The target was PTS sugar transporter subunit IIB from Nocardiopsis rhodophaea.

Target sequence: MKILAVCGMGIGTSVILTTNISKAVHDLGLDAEIEVADIWTADGAAADADVVMTSGELAAELGDMGVPVTVIDDFLDPEEVRARLAAVTGH

Starting nanobody, numbered sequentially along the chain: QVQLAESGGGLVQPGGSLRLSCSASGGTDDVLTYGWYRQAPGKQRELVASIIPVIVPVTNYADSVKGRFTISRDNVEKRVYLEMNNLKPEDTAVYYCNARTEDDEYWGQGTQVTVSS

Predicted structure:
């Protein structure tokens, strides 16, 4: 499966969120690829994604992308990221 | 503090494949992202692909190469690869390996890729 992380402009935020997604994928034993995009490139990247993970603010800005969107309230919380990923993947 | 050296460039026919390799040495534990960029004559350098070296890698690709190129990393050998398939004349460029730390950005010397019939 392919997970698309959509992050804002900061490189630090992107690294933190995607590191938490990477750890969650590993801990849940998922067979997944993780791609990161910003708001301007997300439409193109979402075309082959199975799930999008992003903030509530960015989810509202993106609108309907044709793929499930999982909202993460706190990118810094690895337990939230894992729980959200587990729920959307049925793990 | 990070030294990068590219290899694997060359001349290939359209539809062909190449694998670029970048060896990284020095303070590589501090690297946050690795990337491949390319620059064609008269054009600006552009991102081709990037990878965050975490336990399940996180990647990003330019739209023009999606589905044809794959970035990967060997943490043991400290190498970053770019597998290029279904090459097109538009892919002709000097390809550069890039590494970013919190404070700095490092570049290799570049390797020429030429796609010509």
């Amino acid at each position: 499966m392919k997970i698309l992380a959509v992050c804002g402009m900061g490189i630090g935020t992107s690294v933190i969120l995607t590191t938490n997604i990477s750890k969650a994928v590993h801990d849940l034993g998922l067979d997944a690829e993780i791609e990161v995009a910003d708001i301007w490139t997300a439409d193109g990247a979402a075309a082959d994604a199975d799930v999008v993970m992003t903030s509530g603010e960015l989810a509202a800005e993106l609108g309907d992308m044709g793929v499930p969107v999982t909202v993460i309230d706190d990118f810094l919380d690895p337990e939230e990221v894992r729980a959200r990923l587990a729920a959307v993947t049925g793990h | 503090q990070v030294q990068l050296a590219e290899s694997g460039g060359g001349l290939v026919q359209p539809g062909g494949s190449l694998r670029l390799s970048c060896s990284a040495s020095g303070g590589t534990d501090d690297v946050l992202t690795y990337g491949w960029y390319r620059q064609a004559p008269g054009k600006q350098r552009e991102l081709v692909a990037s990878i965050i070296p975490v336990i399940v890698p996180v990647t990003n690709y330019a739209d023009s190469v999606k589905g044809r190129f794959t970035i990967s990393r060997d943490n043991v050998e400290k190498r970053v690869y770019l597998e290029m398939n279904n090459l097109k004349p538009e892919d002709t460029a000097v390809y550069y390996c890039n590494a970013r730390t919190e404070d700095d950005e490092y570049w290799g010397q570049g390797t020429q890729v030429t796609v010509s019939s």

All structures and binding effects described here came from computational prediction, not from experiments.

## Variant 1

The starting design, the first template, received three CDR2 mutations: I to V at position 52, V to T at 56 and V to Q at 58. Binder I52 had grazed target V15 and T18, V56 had packed against target S22, V25, H26 and I34, and V58 against target T18, I34 and V36. Modeling suggested that the binder lost much of its affinity. No reliable complex emerged. Polar groups may have suited this largely nonpolar patch poorly, though no mutation could be blamed individually.

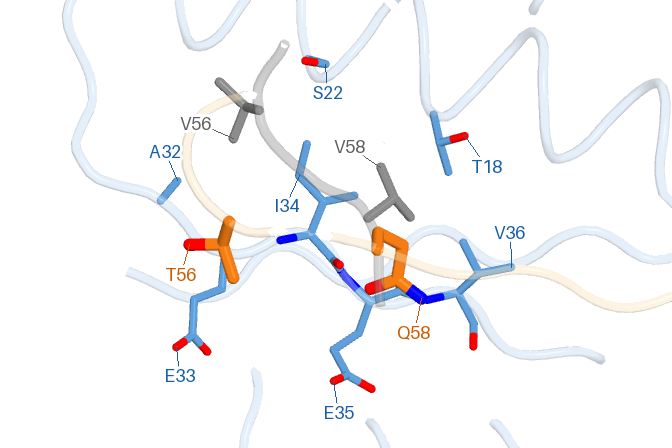
V to Q at position 58 and V to T at 56 (old side chains gray, new ones orange), with target residues including T18, S22, I34 and V36 in blue. The close-ups each come from a single predicted structure, whose polar contacts are dashed; the text counts only contacts that most of the models share.

## Variant 2

The mutations were V to H at position 54, V to F at 58 and R to F at 100. Binder V54 had rested on the target helix at T19 and S22, V58 had bridged that helix and the neighboring strand, and R100 in CDR3 had brushed target I11. The variant was predicted to bind far worse. It could not be placed confidently, perhaps because rings crowded the space the valines had filled.

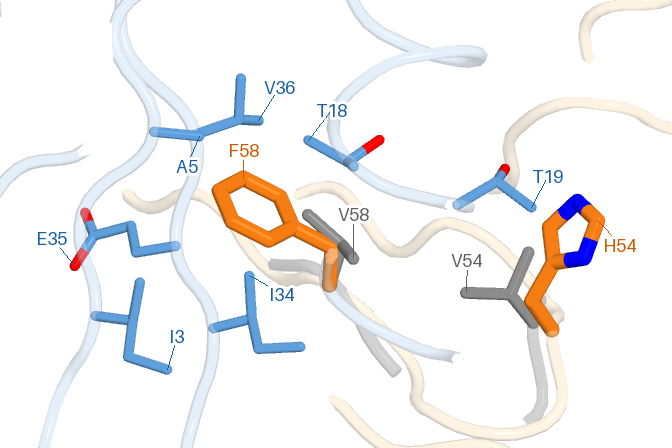
V to F at position 58 and V to H at 54, overlaid on the template's pose, with target T18, T19, I34 and V36.

## Variant 3

This variant combined V to Y at position 54, T to W at 59 and R to S at 100. Binder V54 had touched target T19 and S22, and R100 had grazed target I11. T59 in CDR2 had formed backbone-to-backbone hydrogen bonds with target I34 and V36. Predicted binding was severely impaired. No dependable pose remained, and added bulk in CDR2 was one possible cause.

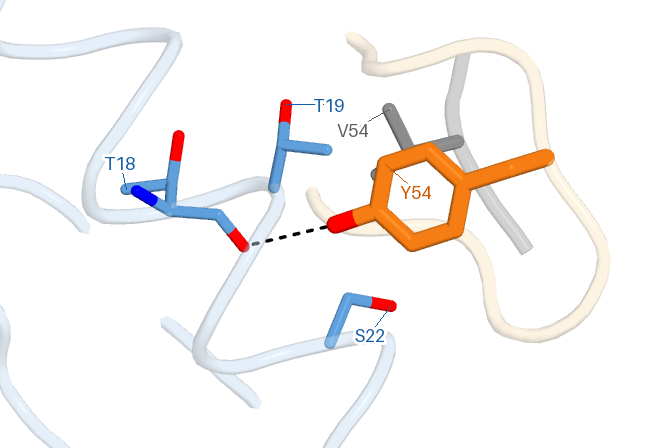
V to Y at position 54, with target T18, T19 and S22.

## Variant 4

The only mutation was I to Q at position 52, where isoleucine had made slight contact with target V15 and T18. The variant was expected to gain affinity and became the template. Binder Q52 hydrogen-bonded to target T18, and L32 in CDR1 now packed against target V15. The amide probably gave the threonine a polar partner that isoleucine could not supply.

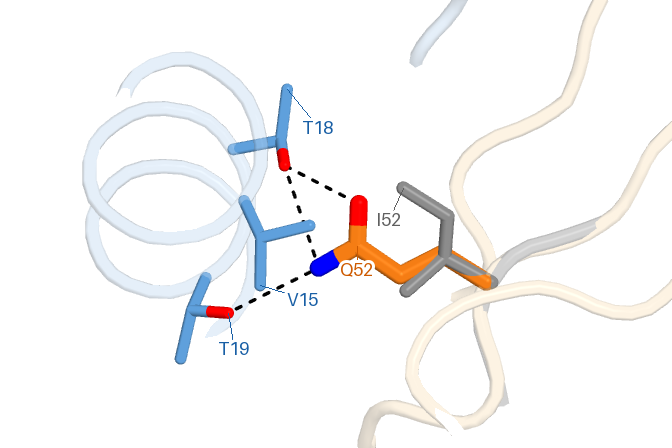
I to Q at position 52, with target V15, T18 and T19.

## Variant 5

The mutations were T to Y at position 33, Q to I at 52 and V to T at 54. Binder T33 in CDR1 had brushed target I11, Q52 had bonded to target T18, and V54 had lain against target T19 and S22. Computed binding strength seemed far lower than for the template, with no credible pose. Isoleucine could not keep the hydrogen bond, but the starting design had docked with I52, so the other mutations probably contributed.

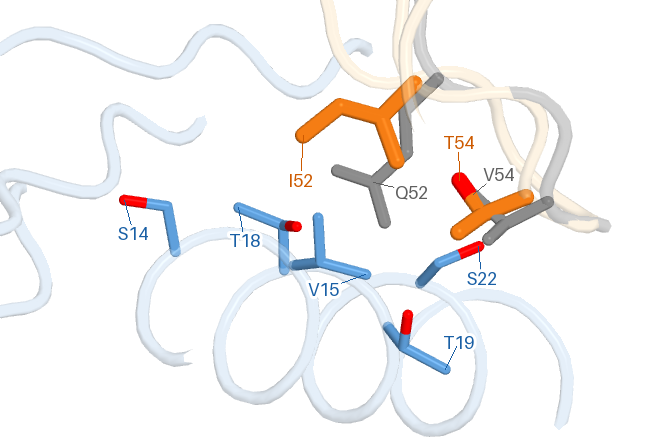
Q to I at position 52 and V to T at 54, with target V15, T18, T19 and S22.

## Variant 6

The mutation I to R at position 55 replaced a CDR2 residue that had leaned on target H26. Modeling suggested a large loss of affinity. The binder found no convincing placement, possibly because a long, charged side chain was a poor substitute for a compact nonpolar contact.

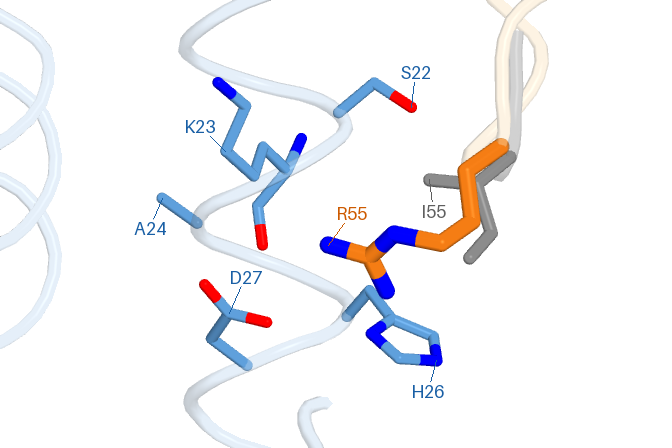
I to R at position 55, overlaid on the template's pose, with target S22, K23, H26 and D27.

## Variant 7

This variant carried Q to R at position 52, P to R at 57 and V to L at 58. In CDR2, Q52 had bonded to target T18, P57 had skimmed target I34, and V58 had packed against target T18, I34 and V36. The variant was predicted to bind much worse. Without a trustworthy complex, the effects of added charge, added bulk and proline removal could not be separated.

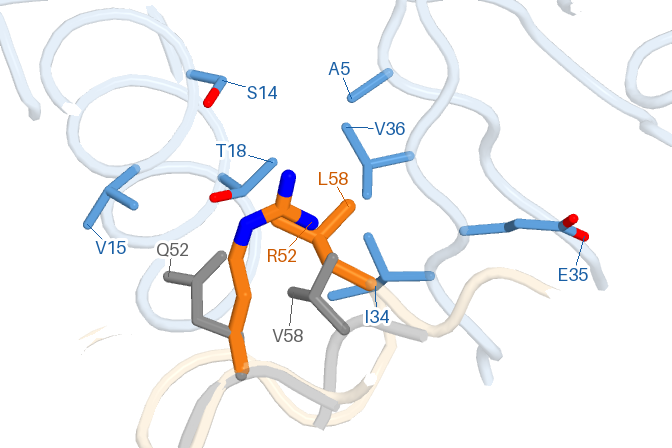
Q to R at position 52 and V to L at 58, overlaid on the template's pose, with target V15, T18, I34 and V36.

## Variant 8

The mutations were V to S at position 54, V to Q at 56 and T to K at 59. Both binder valines had packed along the target helix, while T59 had paired with the target strand. Modeled binding was badly impaired, and the pose became uncertain. Losing nonpolar packing from both valines was a plausible cause.

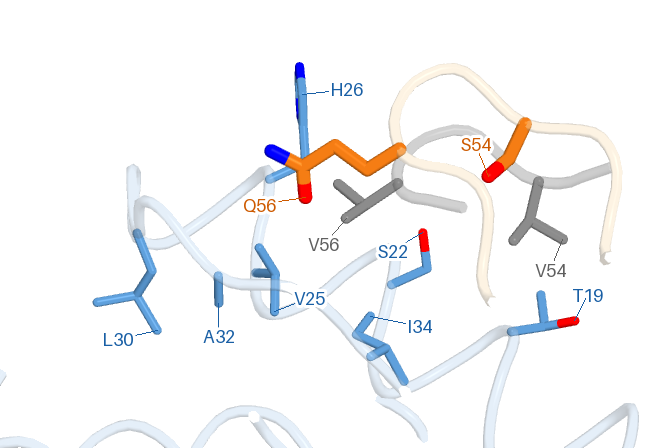
V to Q at position 56 and V to S at 54, with target T19, S22, V25, H26 and I34.

## Variant 9

The mutation V to G at position 54 removed the side chain that had touched target T19 and S22. The variant was expected to lose much of its affinity. No reliable pose was found. Glycine probably both gave up the packing and loosened the loop.

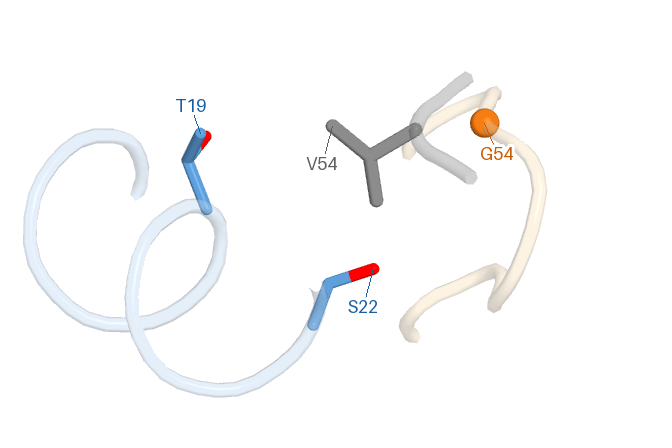
V to G at position 54, with target T19 and S22.

## Variant 10

The mutation P to H at position 57 replaced a residue that had only skimmed target I34. Predicted binding strength was far below the template's, with no convincing complex. So light a contact did not explain the loss, which suggested that proline's restricted backbone held CDR2 in shape.

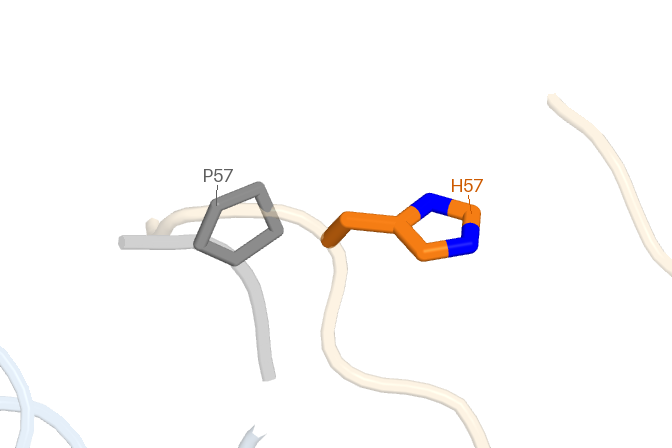
P to H at position 57, with no target residue near enough to be drawn.

## Variant 11

Here V to Y at position 54 was made alone, at the contact with target T19 and S22. Modeling suggested a steep drop in affinity. The binder could not be docked with confidence, perhaps because the aromatic ring was too large to lie against the helix.

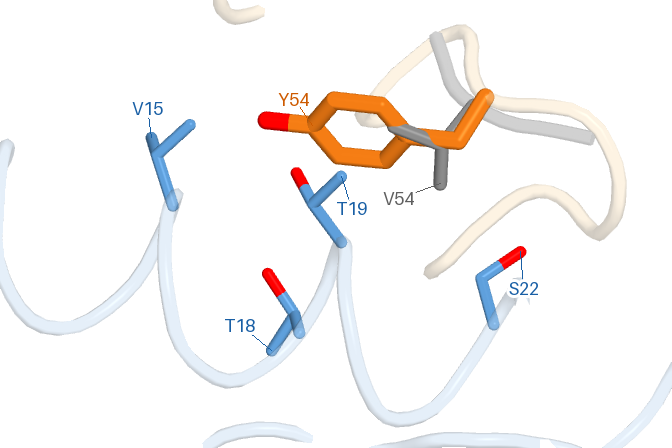
V to Y at position 54, with target V15, T18, T19 and S22.

## Variant 12

The mutation T to R at position 59 changed the residue whose backbone had paired with target I34 and V36. The variant was predicted to bind better and became the template, carrying Q52 and R59. The same backbone hydrogen bonds remained, so the contacts did not explain the gain. Attraction to the acidic target residues E33 and E35 was possible, although R59 showed no salt bridge.

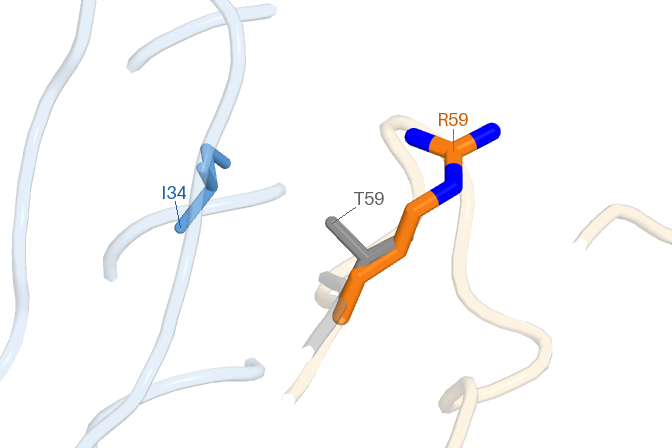
T to R at position 59, with target I34.

## Variant 13

The mutation R to L at position 59 altered the same partner of target I34 and V36. Computed binding was impaired, and R59 was kept. The backbone pairing again survived, suggesting that the side chain mattered through charge or solvent exposure.

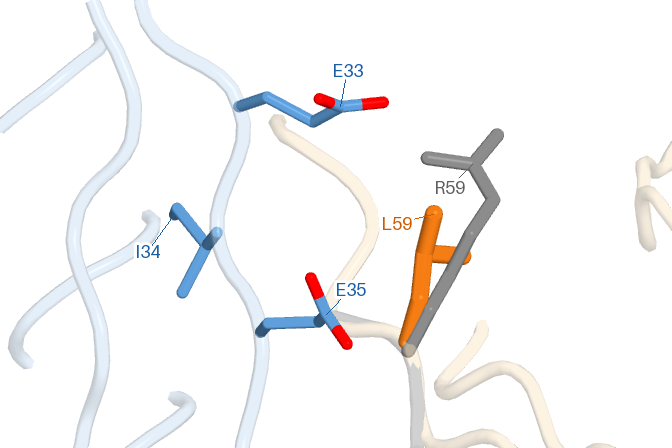
R to L at position 59, with target E33, I34 and E35.

## Variant 14

The mutations were L to I at position 32, V to L at 54 and R to E at 100. In the template, L32 had packed against target V15, V54 against target T19 and S22, and R100 against target I11. The variant was expected to gain affinity, and all three mutations entered the template.

Binder I32 and L54 kept their predecessors' partners, while E100 made no lasting contact. In the framework, N60 gained a hydrogen bond to the backbone of target V36, and Y61 settled against target E35. The binder may have seated more closely along the strand, but no single mutation could be credited.

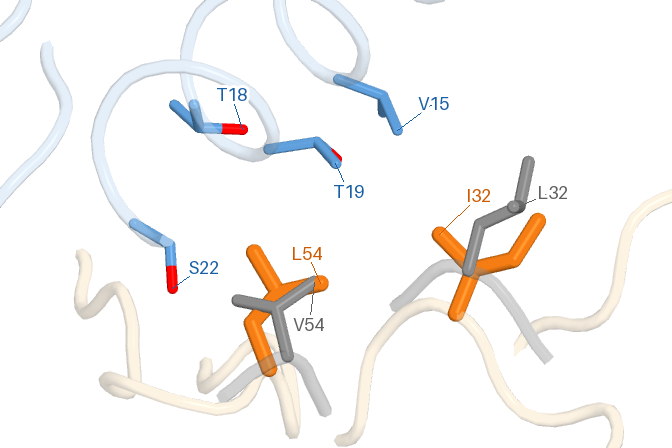
V to L at position 54 and L to I at 32, with target V15, T18, T19 and S22.

## Variant 15

This variant combined I to W at position 32, V to L at 56 and P to G at 57. Binder I32 had touched target V15, V56 had sat among target S22, V25, H26 and I34, and P57 had grazed target I34. Modeled binding strength seemed far lower than for the template. No dependable pose emerged, and either crowding or a more flexible loop could have been responsible.

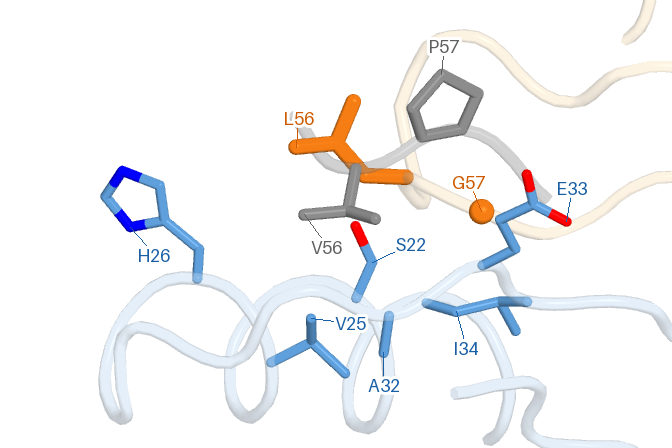
V to L at position 56 and P to G at 57, overlaid on the template's pose, with target S22, V25, H26 and I34.

## Variant 16

The mutation L to D at position 54 replaced the leucine lying on target T19 and S22. Modeling suggested that the binder lost a great deal of affinity. D54 touched only target S22. Binder Q52 gained a hydrogen bond to target T19 and I55 reached target S22, but N60 traded its hydrogen bond to target V36 for simple packing, and Y61 left target E35. A short, charged side chain probably covered the helix poorly and was costly to strip of water.

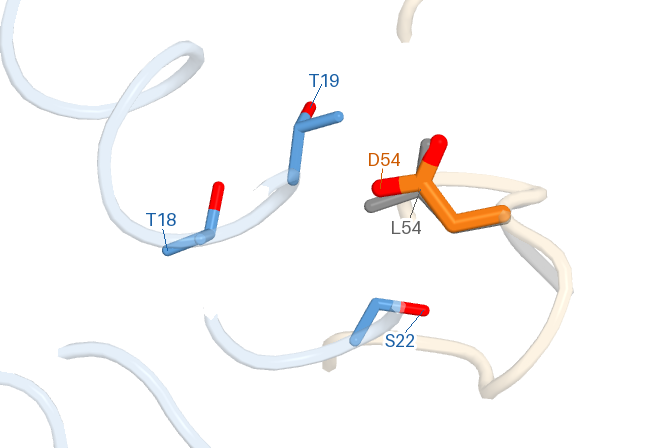
L to D at position 54, with target T18, T19 and S22.

## Variant 17

The mutation P to L at position 57 altered the light contact with target I34. The variant was predicted to bind far worse and had no credible pose. Leucine had now fared like histidine, supporting the inference that proline mattered for loop shape.

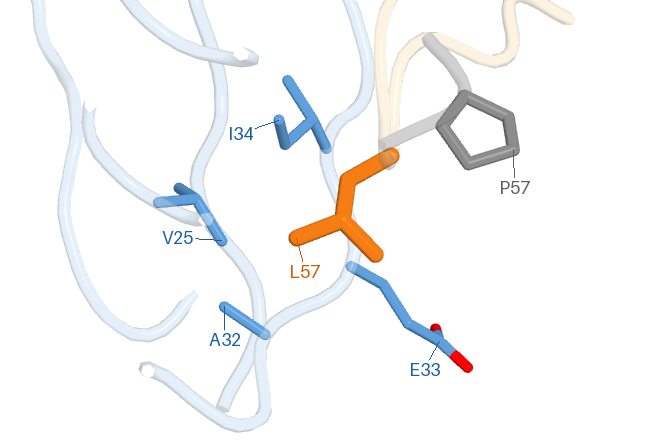
P to L at position 57, overlaid on the template's pose, with target V25, A32, E33 and I34.

## Variant 18

The mutation was V to I at position 56. Valine had made a backbone hydrogen bond to target S22 and packed against target S22, V25, H26 and I34. Predicted binding was roughly preserved, and the template stayed unchanged. Isoleucine kept all these contacts, probably because it shared valine's nonpolar, beta-branched shape.

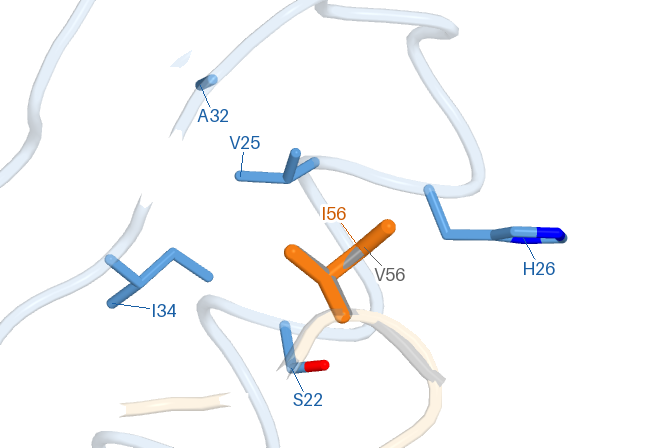
V to I at position 56, with target S22, V25, H26 and I34.

## Variant 19

The mutation V to S at position 56 changed the same residue between the target helix and I34. The variant was expected to lose affinity. S56 kept the backbone hydrogen bond and the packing with target S22 and V25, but no longer reached H26 or I34. Binder L54 also lost target T19, and N60 lost its bond to target V36. Serine was probably too small and polar to fill the site.

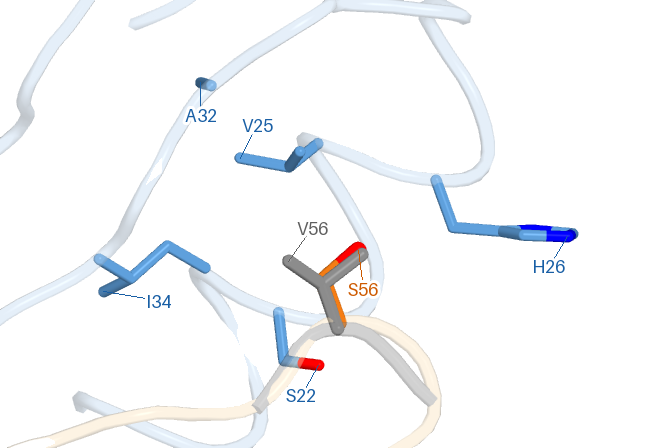
V to S at position 56, with target S22, V25, H26 and I34.

## The resulting design

Variant 14 was the best overall, with a confidently modeled interface and far better predicted binding than the start. It carried L to I at position 32, I to Q at 52, V to L at 54, T to R at 59 and R to E at 100.

Final sequence: QVQLAESGGGLVQPGGSLRLSCSASGGTDDVITYGWYRQAPGKQRELVASIQPLIVPVRNYADSVKGRFTISRDNVEKRVYLEMNNLKPEDTAVYYCNAETEDDEYWGQGTQVTVSS

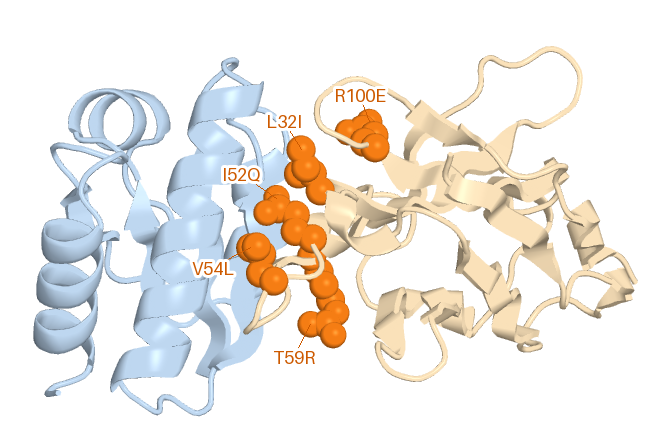
The whole final complex, with the target pale blue, the binder pale orange and side chains that differ from the start as orange spheres.

## What the predictions favored

The predictions favored a binder whose CDR2 packed against the target helix and paired with the adjacent strand. Along the helix, they preferred Q52 as a hydrogen-bond partner for target T18, leucine or valine at 54, isoleucine at 55, and valine or isoleucine at 56. P57 probably shaped the loop. V58 bridged helix and strand, though it was never changed alone.

Along the strand, position 59 bonded through its backbone to target I34 and V36, with arginine preferred over threonine or leucine. Binder N60 and Y61 extended that contact, and framework K66 formed salt bridges with target E35 and D48 despite lying near the like-charged target K2. In CDR1, I32 covered target V15, while the best design needed no steady contact from position 100.

The single mutations that the predictions disfavored were glycine, tyrosine or aspartate at 54, arginine at 55, serine at 56, histidine or leucine at 57, and leucine in place of arginine at 59. Overall, they favored keeping positions 54 to 58 nonpolar and moderate in size, with polar side chains on either flank at 52 and 59.